Engineer: The target is a HEAT repeat domain-containing protein from Gammaproteobacteria, possibly a single domain of it: MTLEQAIANWDGKSASDIKEIYQRHCGTDSFTASLIKSLAPGDLQIGASWLLKHYLENNNTLDSDQLSAIYQSLSALGHWQARLHILQCIPMMPIGKPETKTVEGFLRSCLADSNKFIRAWAYNGFFELAMQYPEYRPETRQFFDMALRDEAPSVKARIRNIMQSSAYQKAFED

The starting design is a 65-residue minibinder: MSEEFEKFLREFRRIAKKKGVSEEDTQFMIDAVYILFGDANVEAHKKIIELFKKISFEELKKIYA

This is the structural model for those sequences.
């Protein structure tokens, strides 16, 4: 069974089943290339983005061409679960300078999402962008200040966790 | 939402109710767990349940929120 067939057969719910797909396929040479291709519009992107997140969480890396391809796929992520998975990958996916405008645009749209999980990780995404590219720091601070007044409690908790980090304090202190 | 995450939610709510944690605080913590780990990190969810059985809600909140 190909990786794409396995993802297509996944019920979208069973964590044990998608972990089994990972264990069976993660050693193949084409694994990451197949995941990136499967971020195209359609139903494969939910499982593919989950497997990509899991891949990165297991301390694996992606090269610059693969990172660029993932960031070029952001506009294709129609399913909120795929958007969430990719947002959660951003801390493990260095943003290249050519991708900054694409990532910024994606993050802005996610900050306006009705789904609080998307918004929480979009704030985190802006933090990651601003850490790499200091020109985003003033606006990111502004977004954080507004969110601490207006956001859902769990989104505020995520933002407070970021703001308590040594990295944030060093980078965002004037 | 995964079947395993639904099991986590039921058990988390059961413990929270037994300990007198409000519905609002329970939902806050569920959302924080989902934000941190998603619905497929069964190992993280099991660890949270085992820990919540042993420590107070406020102590759990300090660790994860």
């Amino acid at each position: 069974m190909t990786l794409e067939q396995a993802i297509a057969n996944w019920d979208g719910k069973s964590a044990s089943d998608i972990k089994e797909i990972y264990q069976r396929h993660c050693g193949t040479d084409s694994f990451t290339a197949s995941l990136i291709k499967s971020l195209a519009p359609g139903d494969l992107q939910i499982g593919a983005s989950w497997l990509l997140k899991h891949y990165l969480e297991n301390n694996n890396t992606l090269d610059s061409d693969q990172l660029s391809a993932i960031y070029q796929s952001l506009s294709a992520l129609g399913h909120w679960q795929a958007r969430l998975h990719i947002l959660q990958c951003i801390p493990m996916m260095p943003i290249g300078k050519p991708e900054t405008k694409t990532v910024e645009g994606f993050l802005r749209s996610c900050l306006a999402d009705s789904n609080k999980f998307i918004r929480a990780w979009a704030y985190n995404g802006f933090f990651e962008l601003a850490m790499q590219y200091p020109e985003y720091r003033p606006e990111t601070r502004q977004f954080f200040d507004m969110a601490l007044r207006d956001e859902a409690p769990s989104v505020k908790a995520r933002i407070r966790n970021i703001m308590q980090s040594s990295a944030y304090q060093k980078a965002f202190e004037d | 939402m995964s079947e395993e995450f639904e099991k986590f939610l039921r058990e988390f709510r059961r413990i929270a109710k037994k300990k007198g944690v409000s519905e609002e605080d329970t939902q806050f913590m569920i959302d924080a767990v989902y934000i941190l780990f998603g619905d497929a990190n069964v190992e993280a969810h099991k660890k949270i349940i085992e820990l919540f059985k042993k420590i107070s809600f406020e102590e759990l909140k300090k660790i994860y929120a």

What does the site look like?

Analyst: It is mostly helical. The binder's second helix lays Phe28 against target Pro153, Ser154 and Ala157, Asp31 against target Lys116 and Phe117, and Tyr34 against target Leu84 and Phe117, while Ile35 sits beside target Trp121. The binder's Glu4, in the first helix, meets target Ala15 and Ser16, and its loop residue Ala40 rests on target Trp50. All structures and binding outcomes here come from computation, not measurement.

Engineer: With the start as the working design, is Ile35Phe/Phe37Tyr predicted to strengthen or weaken binding?

Analyst: Predicted to weaken it. Ile35 nestles among target Phe117, Ala120, Trp121, Ser154 and Arg158, its backbone hydrogen bonding to Gln88 and Trp121, while nearby binder Phe37 only grazes target Lys53. The candidate has no reliable placement. A ring may fit poorly at 35, but the swaps aren't separated.

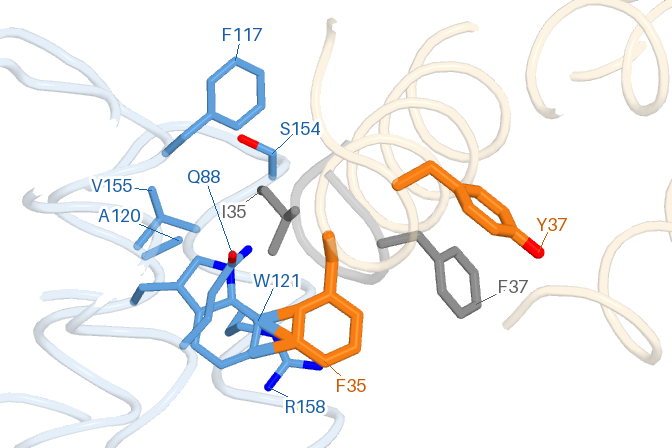
Ile35Phe/Phe37Tyr, with old side chains gray, new ones orange, and target residues including Phe117, Trp121 and Arg158 blue. These views use one predicted model apiece and draw its polar contacts as dashes; the text follows the consensus of the predictions, so the two can differ.

Engineer: Tighter or looser binding after Leu36Pro/Ala65Met?

Analyst: Looser, by prediction, with an uncertain pose. Leu36 brushes target Trp121 and Arg158, and the binder's terminal Ala65 brushes target Ala157. Proline could distort the second helix, though the methionine may also contribute.

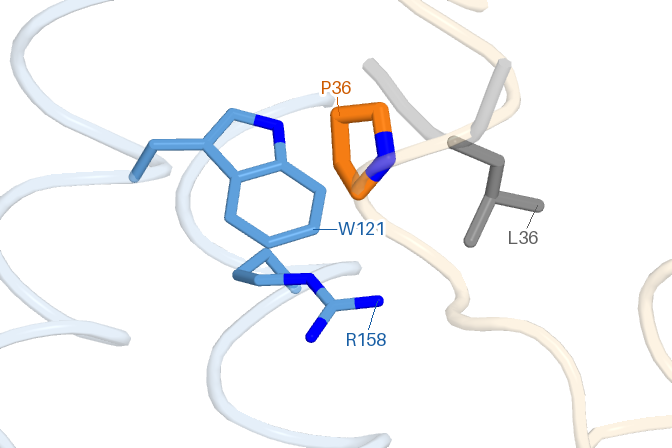
Leu36Pro beside target Trp121 and Arg158.

Engineer: Is Glu4Ile an improvement or a regression?

Analyst: A predicted regression. Glu4 hydrogen bonds to target Ser16 and the backbone of Ala15. An isoleucine side chain cannot make such bonds, which may be why this candidate finds no dependable pose.

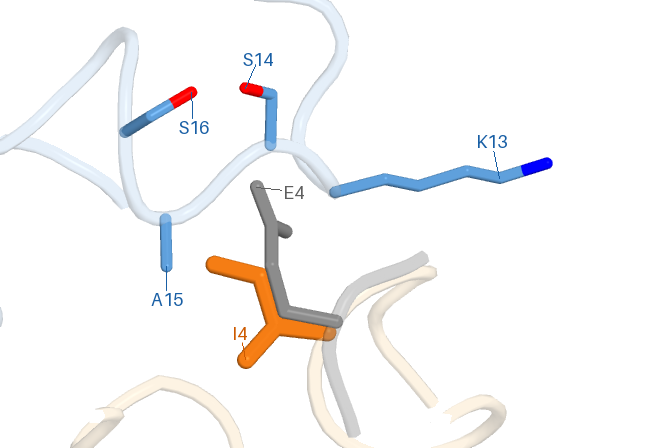
Glu4Ile overlaid on the earlier pose, near target Ala15 and Ser16.

Engineer: Does Ala65Arg strengthen or weaken binding?

Analyst: Neither; predicted binding stays about the same. Arginine skims target Ala157 as alanine does, and binder Glu4 loses its hydrogen bond to target Ser16. The longer side chain finds no new partner, and Ala65 stays.

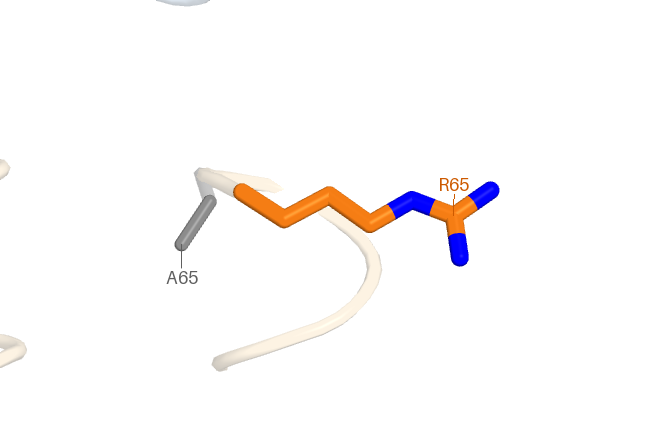
Ala65Arg, with the old binder overlaid on the new pose and no target residue near enough to draw.

Engineer: Tighter or looser after Phe28Met/Glu50Lys?

Analyst: Looser, as modelled. Phe28 covers target Pro153, Ser154 and Ala157, whereas Glu50, in the binder's third helix, has no lasting contact. Without a trustworthy new pose, losing the ring can't be told apart from reversing the charge.

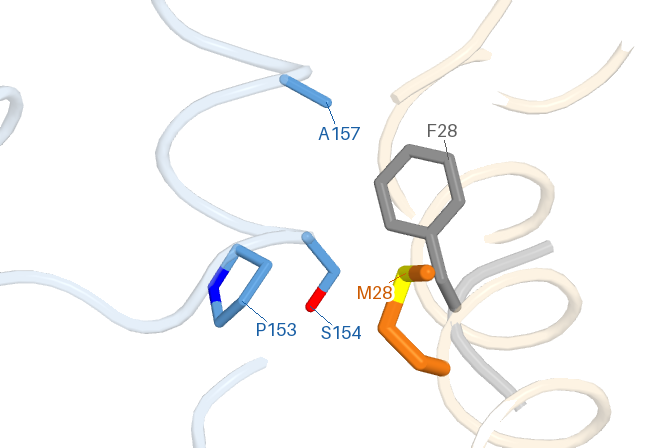
Phe28Met beside target Pro153, Ser154 and Ala157.

Engineer: Does Asp31Glu/Ile35Lys improve on the working design or fall behind it?

Analyst: It is predicted to fall behind. Asp31 forms a salt bridge with target Lys116, and binder Ile35 occupies a largely nonpolar patch. Lengthening the acid or burying a lysine could each hurt, but the new contacts are unresolved.

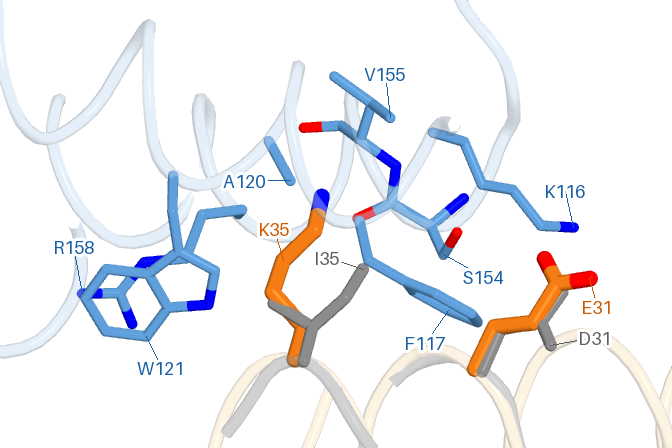
Asp31Glu/Ile35Lys overlaid on the earlier pose, near target Lys116, Phe117 and Trp121.

Engineer: Is Ala40Gly expected to strengthen or weaken binding?

Analyst: Expected to weaken it, leaving the placement unclear. Glycine removes the methyl group resting on target Trp50 and makes the loop more flexible, and either could matter.

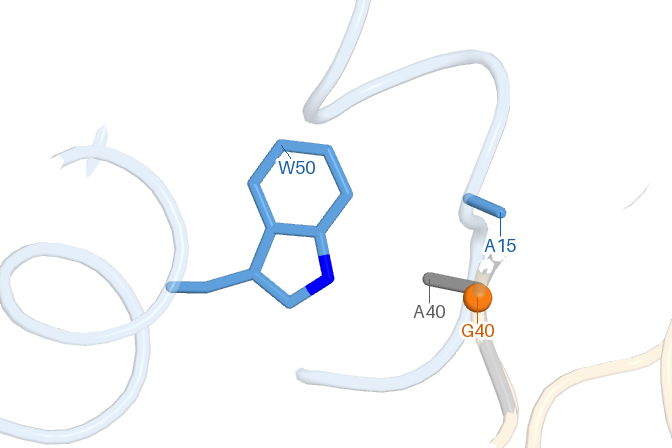
Ala40Gly overlaid on the earlier pose, near target Ala15 and Trp50.

Engineer: Tighter or looser after Ala32Ile/Phe37Trp?

Analyst: Looser in the prediction. These second-helix residues start with only glancing contact, to target Ser154 and Lys53 respectively. Both grow, so crowding is plausible, but there is no settled pose to show it.

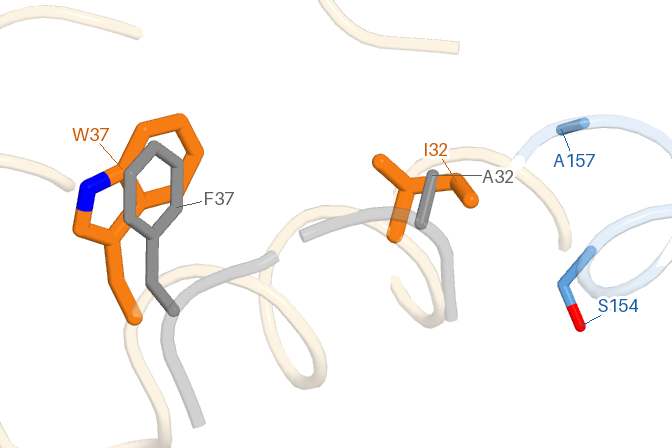
Ala32Ile/Phe37Trp with target Ser154 and Ala157.

Engineer: Is Ala40Glu an improvement or a regression?

Analyst: A computed regression, with no clear binding geometry. A long, charged side chain probably suits the ring of target Trp50 less than alanine's methyl does. The start remains the working design.

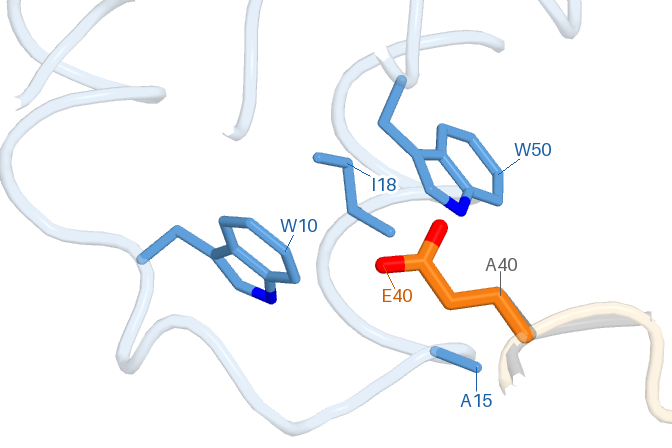
Ala40Glu overlaid on the earlier pose, near target Trp10, Ile18 and Trp50.

Engineer: Does Leu36Asp strengthen or weaken binding?

Analyst: It is predicted to strengthen it greatly. Where leucine hardly reaches target Trp121 and Arg158, aspartate forms a salt bridge with Arg158. Binder Met1 also settles against target Phe117. Giving the arginine an opposite charge likely explains much of the gain, and Asp36 enters the working design.

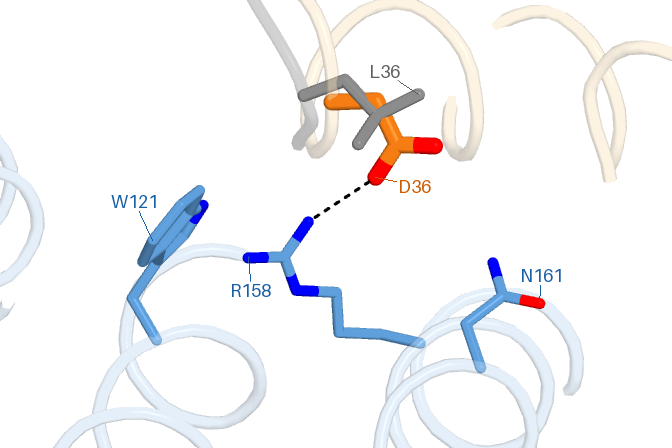
Leu36Asp beside target Trp121, Arg158 and Asn161.

Engineer: Tighter or looser after Phe28Asp/Ala32Val?

Analyst: Tighter, as modelled. Asp28 keeps only target Pro153 among the ring's former partners, while binder Val32 sits against target Ser154, which alanine merely grazes. Valine may take over some of the ring's packing, but neither swap can be credited alone. Both carry forward.

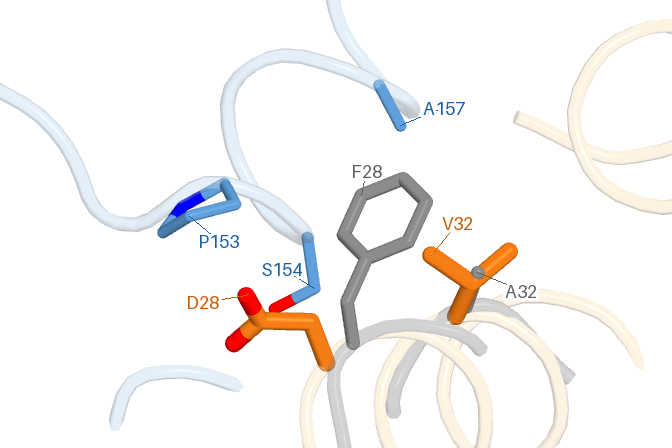
Phe28Asp/Ala32Val beside target Pro153, Ser154 and Ala157.

Engineer: Is Tyr34Glu an improvement or a regression?

Analyst: A large predicted regression. The tyrosine ring lies against target Leu84 and Phe117, and with glutamate the binder can't be placed reliably. That hydrophobic surface probably offers little to repay stripping water from a carboxylate.

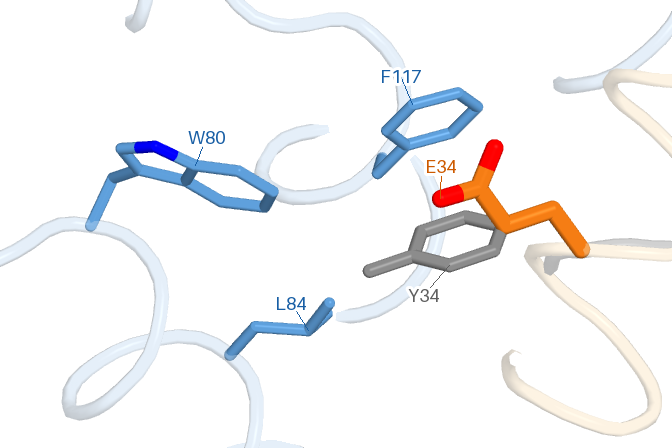
Tyr34Glu overlaid on the earlier pose, near target Trp80, Leu84 and Phe117.

Engineer: Is Glu3Tyr predicted to strengthen or weaken binding?

Analyst: Predicted to strengthen it. Glu3, in the first helix, sits near the like charge of target Asp11. Tyrosine instead hydrogen bonds to Asp11, lies against target Lys13 and Ser14, and keeps the backbone hydrogen bond with Lys13. Binder Glu6 also gains a salt bridge to that lysine. Relieved repulsion and added packing may both help, and Tyr3 joins the working design.

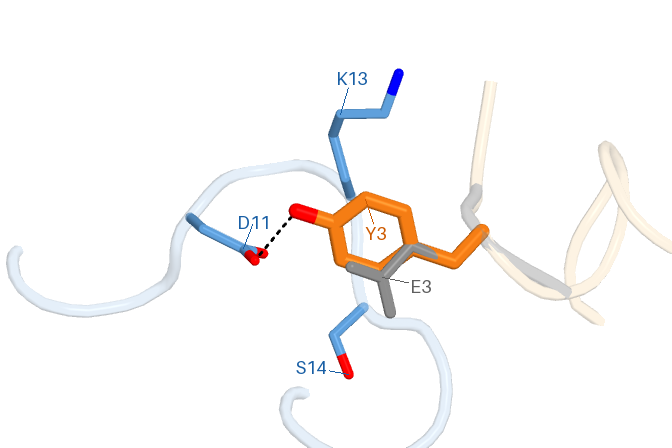
Glu3Tyr beside target Asp11, Lys13 and Ser14.

Engineer: Tighter or looser after Met1Glu/Ala40Trp?

Analyst: Much looser, by prediction. The binder's first residue gives up target Phe117 and only skims target Lys13. Binder Trp40 reaches target Trp10, Lys13 and Ala15 as well as Trp50. The lost methionine packing or the awkward bulk may outweigh those additions; the pair doesn't say which.

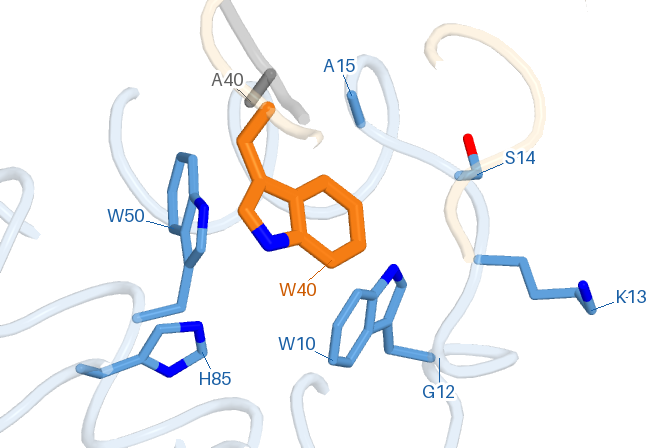
Ala40Trp among target Trp10, Lys13, Ala15 and Trp50.

Engineer: Is Ser2Tyr/Tyr64Asn a step forward or back?

Analyst: A long step back in predicted binding. Ser2, near the binder's N-terminus, just brushes target Lys13 and Ala15. Tyrosine presses against both, plus target Trp10 and Gly12, and hydrogen bonds to target Trp50. In the binder's fourth helix, Asn64 loses a faint contact with target Asn161.

Binder Glu4 gains a hydrogen bond to target Ser16, but the binder loses Met1's packing with target Phe117, Glu6's salt bridge to target Lys13, and Asp31's packing with target Lys116. The new ring may shift the binder, though its effect isn't isolated.

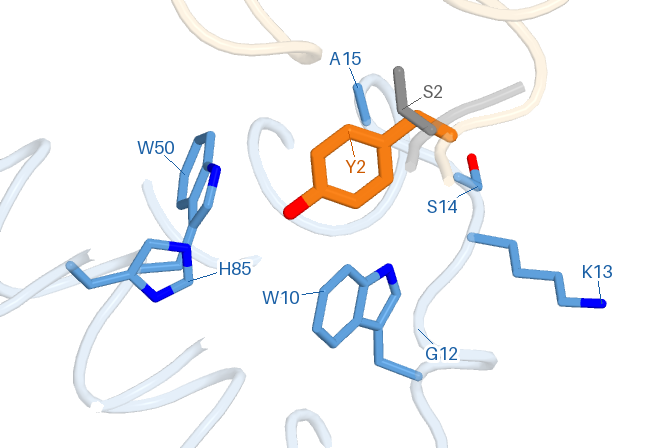
Ser2Tyr among target Trp10, Gly12, Lys13, Ala15 and Trp50.

Engineer: Does Tyr34Phe strengthen or weaken binding?

Analyst: Neither; computed binding is about the same. Phenylalanine covers target Leu84 and Phe117 as tyrosine does, suggesting that the ring matters more than the hydroxyl. Tyr34 stays.

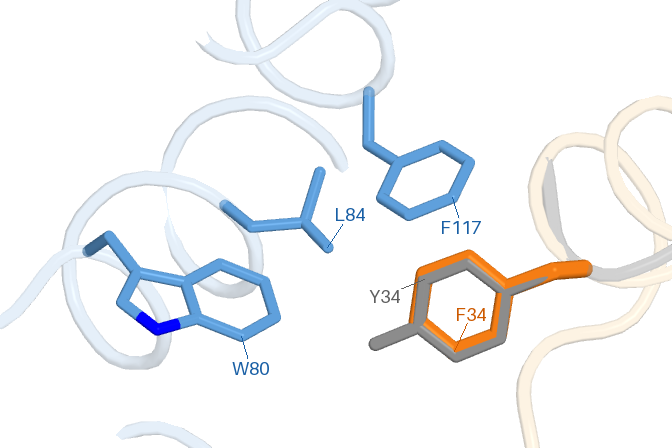
Tyr34Phe beside target Trp80, Leu84 and Phe117.

Engineer: Tighter or looser after Asp28Thr?

Analyst: Neither, really, in the prediction. Threonine keeps the contact with target Pro153, so a negative charge seems unnecessary here. Binder Ala65 loses a backbone hydrogen bond to target Arg160 at no evident cost. Asp28 stays.

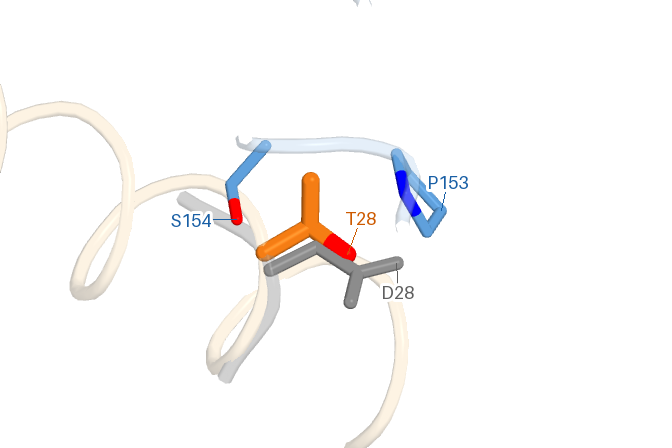
Asp28Thr beside target Pro153 and Ser154.

Engineer: Which design comes out best overall?

Analyst: The one carrying Glu3Tyr/Phe28Asp/Ala32Val/Leu36Asp, which has a confidently modelled interface and ranks far above the start in predicted binding: MSYEFEKFLREFRRIAKKKGVSEEDTQDMIDVVYIDFGDANVEAHKKIIELFKKISFEELKKIYA

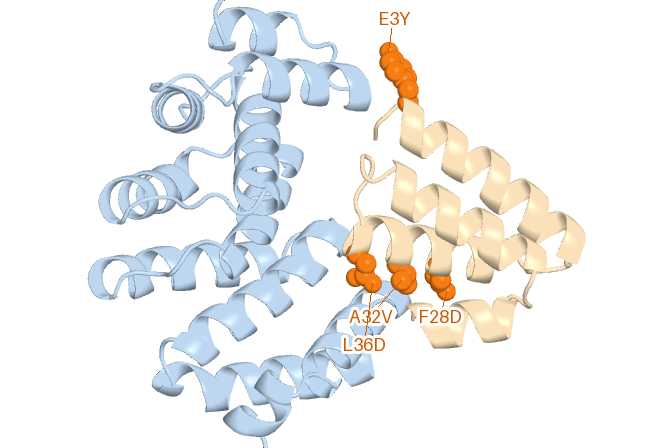
The whole final complex, with the target pale blue, the binder pale orange, and side chains that differ from the start as orange spheres.

Engineer: What does this target want from a binder?

Analyst: The predictions favor a second helix with a hydrophobic centre flanked by acids. That means an aromatic ring at 34 for target Leu84 and Phe117, isoleucine at 35 for the patch around target Trp121, and aspartates at 31 and 36 for target Lys116 and Arg158. The evidence is most direct at 34 and 36, since 31 and 35 change only in pairs. Valine at 32 is favored alongside a small polar residue at 28, either aspartate or threonine.

Near the binder's N-terminus, they favor tyrosine over an acid at 3, facing target Asp11, and a hydrogen-bonding glutamate at 4, with the binder's Met1 and Glu6 adding contacts. At 40, alanine is the preferred partner for target Trp50.

They argue against glutamate at 34, glycine or glutamate at 40, and isoleucine at 4. Paired swaps also cast doubt on proline in the second helix and bulky rings at 2 or 40, even where those rings touch more of the target.